The target was the ATP-dependent Clp protease proteolytic subunit from Bacteroidota.

Target sequence: MVTDNSAGSERAYDIYSLLLKERIIFLGESINETTAALVVAQLIYLNSVDTNQTINLYIQSPGGVVYSGMAIYDTMKMMKAPVATYAVGFTGSMATFLLSAGDKGMRYALPHATVHMHPTGGGSKGYTEDVRIATREQERLQTQIFYLMGKHTGHTWKEIEEFFLRDKYLNAQEAKEYGIVDEVMGDADDLVVLNNAELDIHLMTGNN

Starting antibody Fv, with heavy (HC) and light (LC) chains each numbered sequentially: VH: EVQLVESGGGLVQPGGSLRLSCAASGFDFSKNSFHWVRQAPGKGLEWVASINLIFNTQYYADSVKGRFTISADTSKNTAYLQMNSLRAEDTAVYYCARTHGAIGLDYWGQGTLVTVSS VL: DIQMTQSPSSLSASVGDRVTITCRASQSIDDDLAWYQQKPGKAPKLLIYSNRRLLSGVPSRFSGSRSGTDFTLTISSLQPEDFATYYCQQYYNGIYTFGQGTKVEIK

Predicted structure:
């Protein structure tokens, strides 16, 4: 719990409530019905408060349930307010899809972020017809994700499919080169807090 | 300034071969997709082939599949179209164009004429 | 195979006229449509991408709109430099398909 004394009285907030006041949403968990409902609610709220100021979605997530990721995605695209995305730590699967879906020019990776593209996993159980129905739906959703990600990254959906099959790990600069993000936040000069003499800028971006 | 300059067009007999070049400058060649689009005399535009240099993937129109090969040499900032088993209907001005991001063909070369006749 | 049917094949107009050109896709292509202008002896120029977005430097008299699979290029007040052939082009699945073109001629 943290406190805020700005109005002349002390209030106790959890840290995420304070971040929300600054238009920051933190997706720091696997994507499921619960986490998606929270992010969706936060997006709707911030957009209702101010339709002109950027909503900042920080993403540290391995991905998760496709339906839940699509709920976040559709909500992001309905906002009047710009939605910026930030890759923090590790971002994979559906979370990488959401990272790429930020407003053009406002998709970021922090300097040491890892962006992971891997094939959708899964299996099906049940009677033969139940397995066939589930498999068709999974394929439909996967093609839809590849198509949308292709639009966001500037590649065809077949090219995106190929990359997902390769199970690739990208650093922040590679994520920019592949069109997943627009900018890498900071460089070696921005790492002064960590001791720039020992962490030389060449570990981050190859600054030449 | 972005520039694309085609070369290598000319007169060739049916069944012959020709290689077109597209020299690129003013941008990072290796981070782009390149396209060949042709236009027969007095006719409309027809997409022929593309190469994505980030993913190293190639795509072809059905009309040229198996006869044409698109490639690139990043050390020379040049894309190529190798045209084999040429036919009269391949006669056209061939344009090189690029795509960057989810934008259509935003830069085009001047075109090079290929004439296939006996 | 996505086909693009463009109409009319030609039209005559005067400077100052409002001109519309239509393009129909054989299936849904979302907003993945571009418009190009081509003058005789020259390469095409991109005008509009994503259905309605003007490329930087394109005059605001050009606009694009969509109704389902029907796309329209509009020139609100035709200028002398606008006499050219116009092409639509879809890029929905990474295979590029052009309409047959519309020639805009001086009346």
């Amino acid at each position: 719990m943290v406190t805020d004394n700005s109005a002349g009285s002390e209030r106790a907030y959890d840290i995420y409530s304070l971040l929300l006041k600054e238009r920051i949403i933190f997706l720091g968990e696997s994507i499921n019905e619960t986490t998606a409902a929270l992010v969706v609610a936060q997006l709707i709220y911030l957009n209702s408060v101010d339709t002109n100021q950027t909503i900042n979605l920080y993403i540290q997530s391995p991905g998760g349930v496709v339906y839940s990721g699509m709920a976040i995605y559709d909500t992001m695209k309905m906002m009047k307010a710009p939605v910026a995305t930030y890759a923090v730590g590790f971002t994979g699967s559906m979370a990488t899809f959401l990272l790429s879906a930020g407003d053009k020019g406002m998709r970021y990776a922090l300097p040491h972020a890892t962006v992971h593209m891997h094939p959708t996993g899964g299996g099906s159980k049940g009677y033969t017809e139940d397995v066939r129905i589930a498999t068709r739906e999974q394929e439909r959703l996967q093609t839809q994700i590849f198509y949308l990600m292709g639009k966001h990254t500037g590649h065809t959906w077949k090219e995106i499919e190929e990359f997902f099959l390769r199970d690739k790990y990208l650093n922040a600069q590679e994520a920019k080169e592949y069109g997943i993000v627009d900018e890498v936040m900071g460089d070696a000069d921005d790492l002064v807090v960590l001791n720039n003499a020992e962490l030389d800028i060449h570990l981050m971006t190859g600054n030449n | 300034e972005v520039q694309l300059v085609e070369s290598g067009g000319g007169l060739v007999q049916p069944g012959g071969s020709l290689r077109l070049s597209c020299a690129a400058s003013g941008f990072d060649f290796s981070k782009n997709s390149f396209h060949w689009v042709r236009q027969a005399p007095g006719k409309g535009l027809e997409w022929v082939a593309s190469i994505n240099l980030i993913f190293n993937t190639q795509y072809y129109a059905d009309s040229v599949k198996g006869r044409f090969t698109i490639s690139a040499d990043t050390s020379k900032n040049t894309a190529y179209l190798q045209m084999n088993s040429l036919r009269a209907e391949d006669t056209a001005v061939y344009y090189c164009a690029r795509t960057h991001g989810a934008i259509g063909l935003d830069y085009w070369g001047q075109g090079t004429l290929v004439t296939v006749s006996s | 195979d996505i086909q693009m049917t463009q109409s009319p094949s030609s039209l005559s107009a005067s400077v100052g006229d409002r001109v519309t050109i239509t393009c129909r896709a054989s299936q849904s292509i979302d907003d993945d449509l571009a418009w190009y202008q081509q003058k005789p002896g020259k390469a095409p120029k991109l005008l509009i991408y994503s259905n309605r977005r003007l490329l930087s430097g394109v005059p605001s008299r050009f606009s694009g709109s969509r109704s389902g699979t029907d796309f329209t290029l509009t020139i609100s007040s035709l200028q002398p430099e606008d006499f050219a052939t116009y092409y639509c082009q879809q890029y929905y699945n990474g295979i590029y398909t052009f309409g047959q073109g519309t020639k805009v001629e001086i009346k």

All structures and effects on binding described here were computed, and none was measured at the bench.

## Variant 1: HC Ala102

The first mutation changed HC alanine 102 to serine in CDR-H3, where the alanine only grazed target Lys104, Lys151 and Gly154. Predicted binding was essentially unchanged, and the starting design remained the parent. The serine still brushed Lys151 and Gly154, but its hydroxyl apparently found no useful partner.

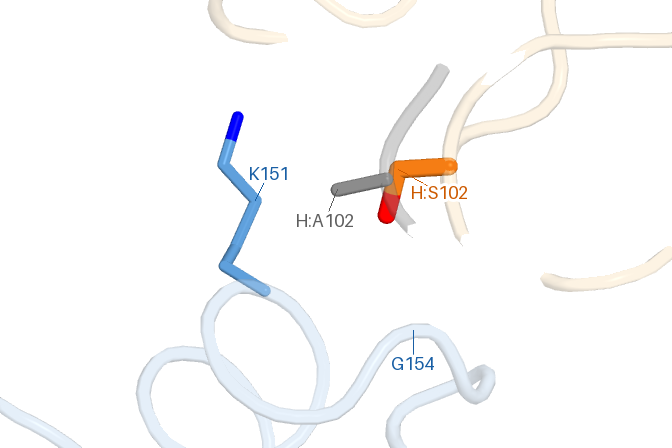
HC alanine 102 to serine near target Lys151 and Gly154, with the old side chain in gray, the new one in orange and target residues in blue. Only one of the repeated predictions is pictured each time, with dashes for its possible hydrogen bonds; a bond that most other predictions lack is treated as absent in the text.

## Variant 2: HC Asn52 and Phe55

This variant combined HC asparagine 52 to serine with HC phenylalanine 55 to tyrosine, both in CDR-H2. The asparagine hydrogen-bonded to target His155 and Glu159, while the phenylalanine lay against His155, Glu159, Ile160, Phe163 and Tyr178.

The pair was predicted to impair binding severely and was discarded. The antibody could no longer be placed reliably on the target. Serine may have been too short to replace the amide's bonds, and the tyrosine hydroxyl may have disturbed the packing, but these effects could not be separated.

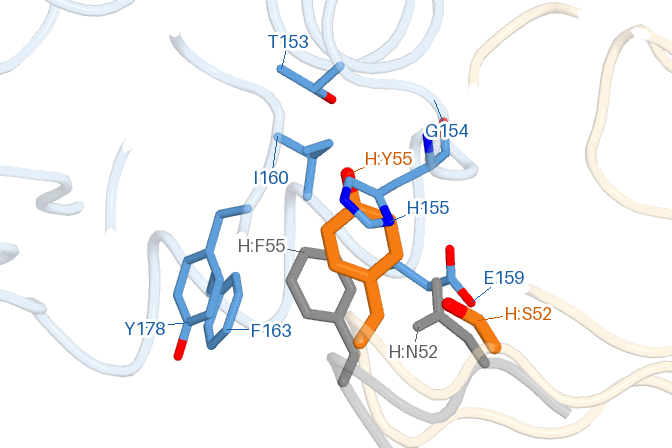
HC asparagine 52 to serine and phenylalanine 55 to tyrosine, overlaid on the parent's pose near target His155, Glu159, Phe163 and Tyr178.

## Variant 3: HC Asn52

HC asparagine 52 to phenylalanine altered the hydrogen-bonding partner of target His155 and Glu159 on its own. The variant was far inferior by the score, so the parent was kept. Again no trustworthy pose emerged. A phenyl ring is bulky and lacks the amide's polar atoms, and together with the serine variant this suggested that the site needed both asparagine's reach and its polarity.

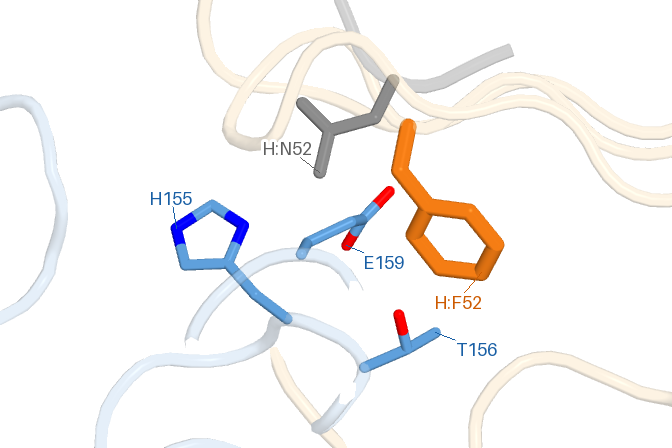
HC asparagine 52 to phenylalanine, overlaid on the parent's pose beside target His155, Thr156 and Glu159.

## Variant 4: LC Gly94

In CDR-L3, LC glycine 94 to serine replaced a residue that made only glancing contact with target Thr156. The mutation was predicted to impair binding and was dropped. The binding mode became uncertain, which so faint a contact did not explain. Glycine may have permitted a loop shape that serine disfavored.

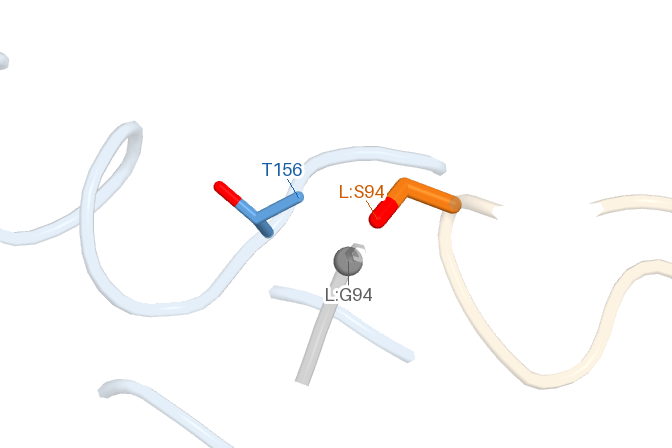
LC glycine 94 to serine beside target Thr156.

## Variant 5: LC Arg53

LC arginine 53 to tyrosine changed a CDR-L2 residue that had no consistent contact with the target. This variant proved superior by the score and became the parent.

The tyrosine packed against target Lys104. An aromatic ring can rest along a lysine's methylene chain, and removing the arginine may also have eased repulsion between positive charges. Elsewhere, LC Asp30 gained packing against target Lys151, while HC Ile54 lost its contact with target His155 and LC Asp32 its hydrogen bond to target Tyr147.

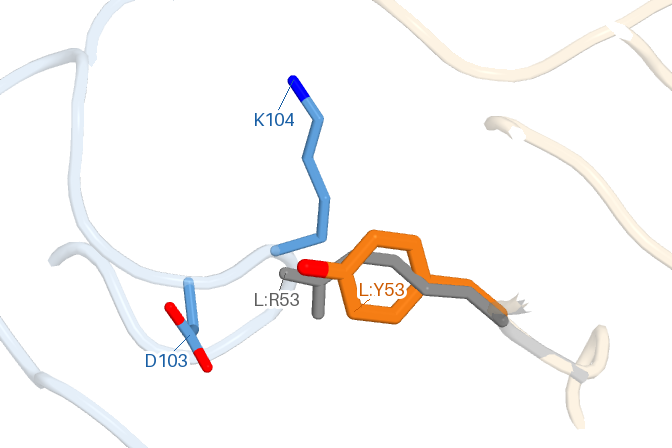
LC arginine 53 to tyrosine near target Asp103 and Lys104, with the earlier binder overlaid on the new pose.

## Variant 6: LC Tyr92

Next came LC tyrosine 92 to glutamate in CDR-L3. In the parent, this tyrosine packed against and hydrogen-bonded to target Tyr147. The mutation was predicted to improve binding and was carried forward.

Glutamate preserved the hydrogen bond without the ring's packing. LC Asp32 also formed a salt bridge with target Lys151, and LC Asn93 settled against target Thr156. Added negative charge probably suited the helix bearing Tyr147 and Lys151, although the neighboring adjustments may have contributed.

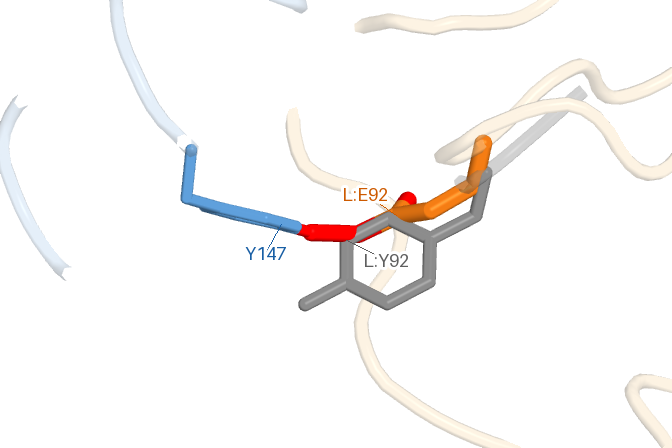
LC tyrosine 92 to glutamate beside target Tyr147.

## Variant 7: LC Leu33 and Asn93

LC leucine 33 to valine, in CDR-L1, was paired with LC asparagine 93 to glutamate, in CDR-L3. The leucine made no persistent target contact, whereas the asparagine rested on target Thr156 and hydrogen-bonded to the backbone of Trp157. Together the mutations were predicted to improve binding, and both entered the parent.

The valine stayed out of contact. The longer glutamate retained the backbone bond and packed against target Tyr147, Thr156 and Trp157. LC Tyr53 gained a hydrogen bond to the backbone of target Lys104, while LC Asp30 lost its salt bridge to target Lys151. The glutamate's broader contact was a plausible explanation, but neither mutation was tested alone.

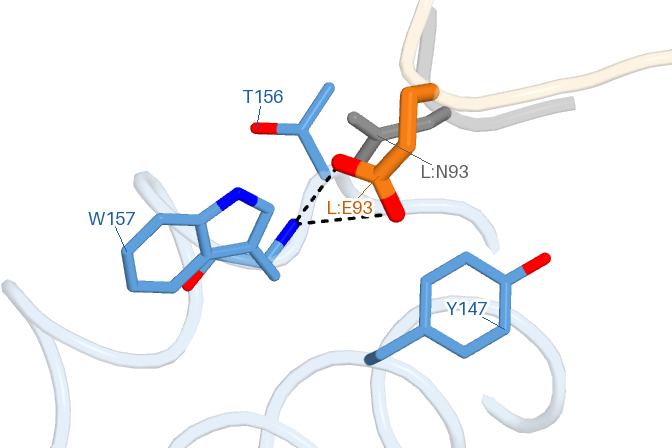
LC asparagine 93 to glutamate among target Tyr147, Thr156 and Trp157.

## Variant 8: HC His100 and Ile103

HC histidine 100 to lysine and HC isoleucine 103 to tyrosine were introduced together in CDR-H3. The histidine packed against target Glu177 and hydrogen-bonded to its backbone, while the isoleucine had no regular partner on the target. The variant was comparable by the score and was not adopted. The lysine did not engage the target, but the tyrosine hydrogen-bonded to target Asp182, so a loss and a gain may have canceled.

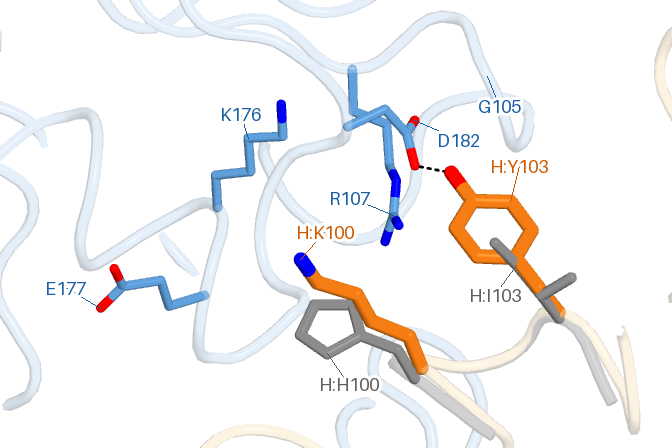
HC histidine 100 to lysine and isoleucine 103 to tyrosine near target Glu177 and Asp182.

## Variant 9: HC Phe55

HC phenylalanine 55 to tyrosine was now made alone, at a ring that contacted target His155, Glu159, Phe163 and Tyr178. The variant was inferior by the score, and phenylalanine was retained. Tyrosine kept the other contacts but lost Tyr178, suggesting that its hydroxyl fitted this largely aromatic patch poorly. The mutation could therefore have contributed to the larger decline in variant 2.

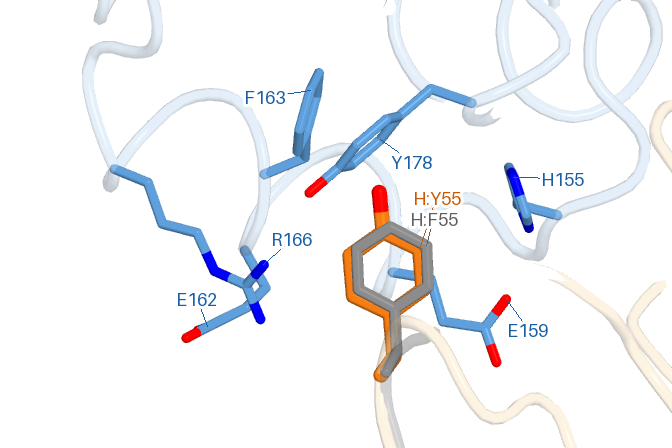
HC phenylalanine 55 to tyrosine near target His155, Glu159, Phe163 and Tyr178.

## Variant 10: HC Phe34

HC phenylalanine 34 to isoleucine altered a CDR-H1 residue with no lasting target contact. Predicted binding hardly moved, and the parent stood. The isoleucine likewise stayed clear of the target, so either hydrophobic side chain seemed acceptable.

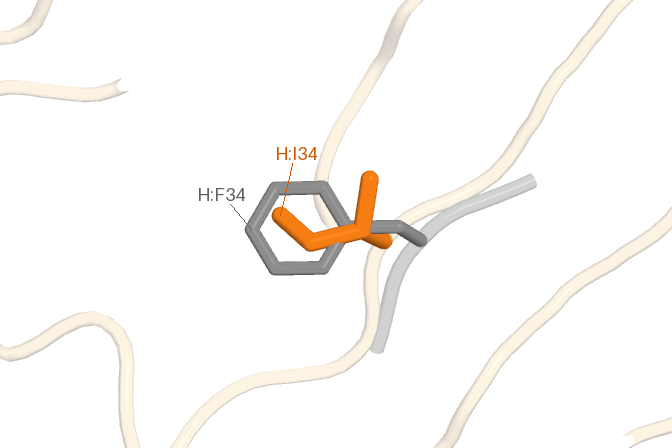
HC phenylalanine 34 to isoleucine, with no target residue close enough to draw.

## Variant 11: HC Ile103

HC isoleucine 103 to tyrosine was revisited singly, again replacing a side chain that did not engage the target. The result was level with the parent by the score and was set aside. The tyrosine packed against and hydrogen-bonded to target Asp182, but HC His100 lost its bond to the backbone of target Glu177. As in variant 8, reaching Asp182 appeared to be a trade with no net benefit.

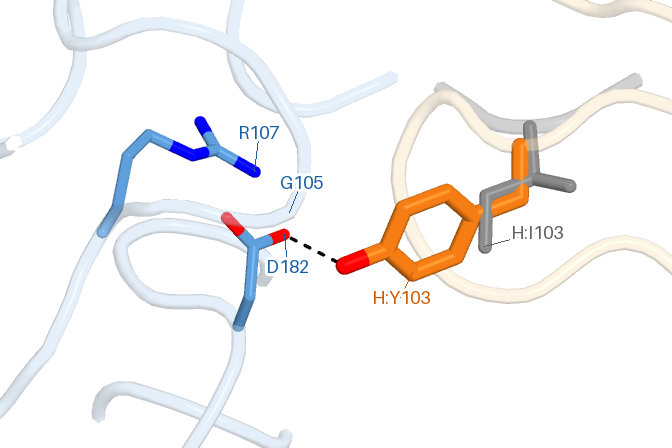
HC isoleucine 103 to tyrosine near target Gly105, Arg107 and Asp182.

## Variant 12: LC Asp32

LC aspartate 32 to glutamate lengthened the CDR-L1 residue that packed against target Lys151 and formed a salt bridge with it. No clear change in binding was predicted, and aspartate was kept.

The glutamate paired with target Lys104 instead. LC Ser50 gained a hydrogen bond to that lysine, and the LC Tyr91 backbone gained one to target Lys151. Meanwhile, HC His100 and LC Tyr53 lost their bonds to the target backbone. The polar network seemed to have been rearranged to little overall effect.

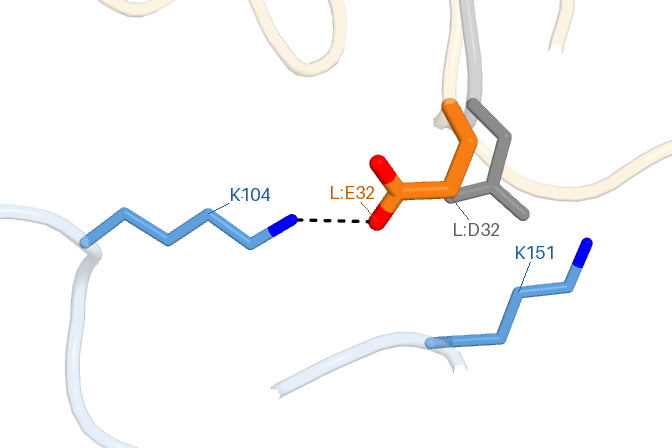
LC aspartate 32 to glutamate near target Lys104 and Lys151.

## Variant 13: LC Tyr91

LC tyrosine 91 to isoleucine removed a CDR-L3 side chain that hydrogen-bonded to the backbone of target His155. By the score the variant matched the parent, which stayed in place. The isoleucine's own backbone bonded to target Lys151, perhaps compensating for the lost interaction.

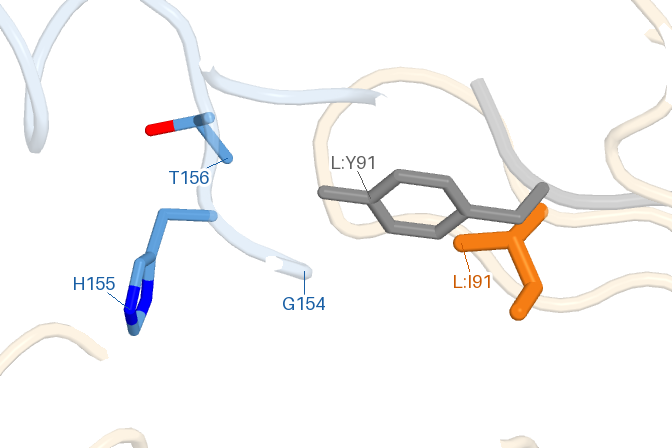
LC tyrosine 91 to isoleucine near target Gly154, His155 and Thr156.

## Variant 14: HC Thr57

In CDR-H2, HC threonine 57 to histidine replaced a residue that packed against and hydrogen-bonded to target Glu159. The mutation was predicted to be neutral for binding and was not retained. Histidine still touched Glu159 but bonded to target Glu162, apparently an even exchange between acidic partners.

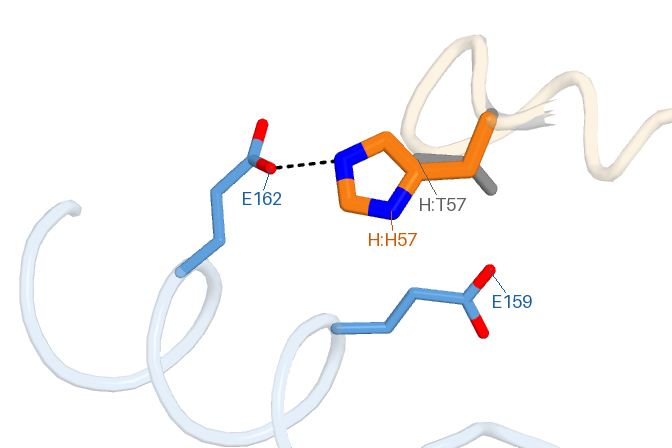
HC threonine 57 to histidine beside target Glu159 and Glu162.

## The resulting design and the target's preferences

The best design was variant 7, which carried LC leucine 33 to valine, arginine 53 to tyrosine, tyrosine 92 to glutamate and asparagine 93 to glutamate. It was far superior to the start by the score, and its interface was modeled with confidence.

Final sequence: VH: EVQLVESGGGLVQPGGSLRLSCAASGFDFSKNSFHWVRQAPGKGLEWVASINLIFNTQYYADSVKGRFTISADTSKNTAYLQMNSLRAEDTAVYYCARTHGAIGLDYWGQGTLVTVSS VL: DIQMTQSPSSLSASVGDRVTITCRASQSIDDDVAWYQQKPGKAPKLLIYSNRYLLSGVPSRFSGSRSGTDFTLTISSLQPEDFATYYCQQYEEGIYTFGQGTKVEIK

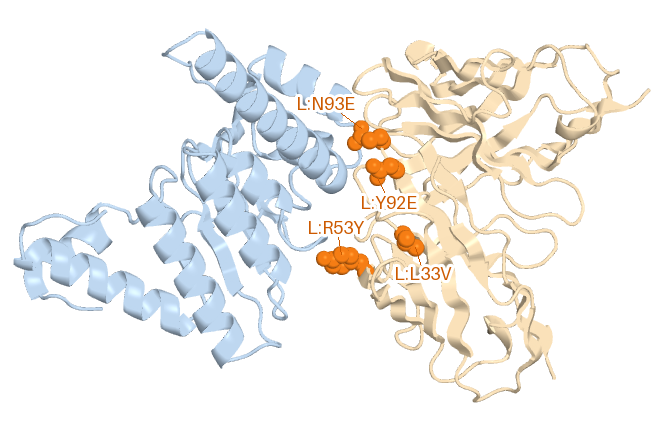
The final complex, with the target in pale blue, the binder in pale orange and side chains differing from the start as orange spheres.

On the heavy chain, the predictions favored keeping CDR-H2 as it began. HC Asn52 supplied an amide for target His155 and Glu159, supported at Glu159 by the hydroxyls of HC Thr57 and Tyr59. HC Phe55 presented a nonpolar ring to target Phe163 and Tyr178.

On the light chain, they favored acidic side chains near target Tyr147 and Lys151. LC Asp32 and Glu92 formed salt bridges with that lysine in the final model, and LC Glu93 reached target Thr156 and Trp157. The target's Asp103 and Lys104 loop suited an aromatic hydrogen-bonding residue at LC 53, beside LC Arg52, which paired with Asp103.

The predictions disfavored replacing HC Asn52, adding a hydroxyl to HC Phe55 and putting serine in place of LC Gly94. New bonds to target Asp182 or Glu162 brought no predicted advantage when they came at the expense of existing ones.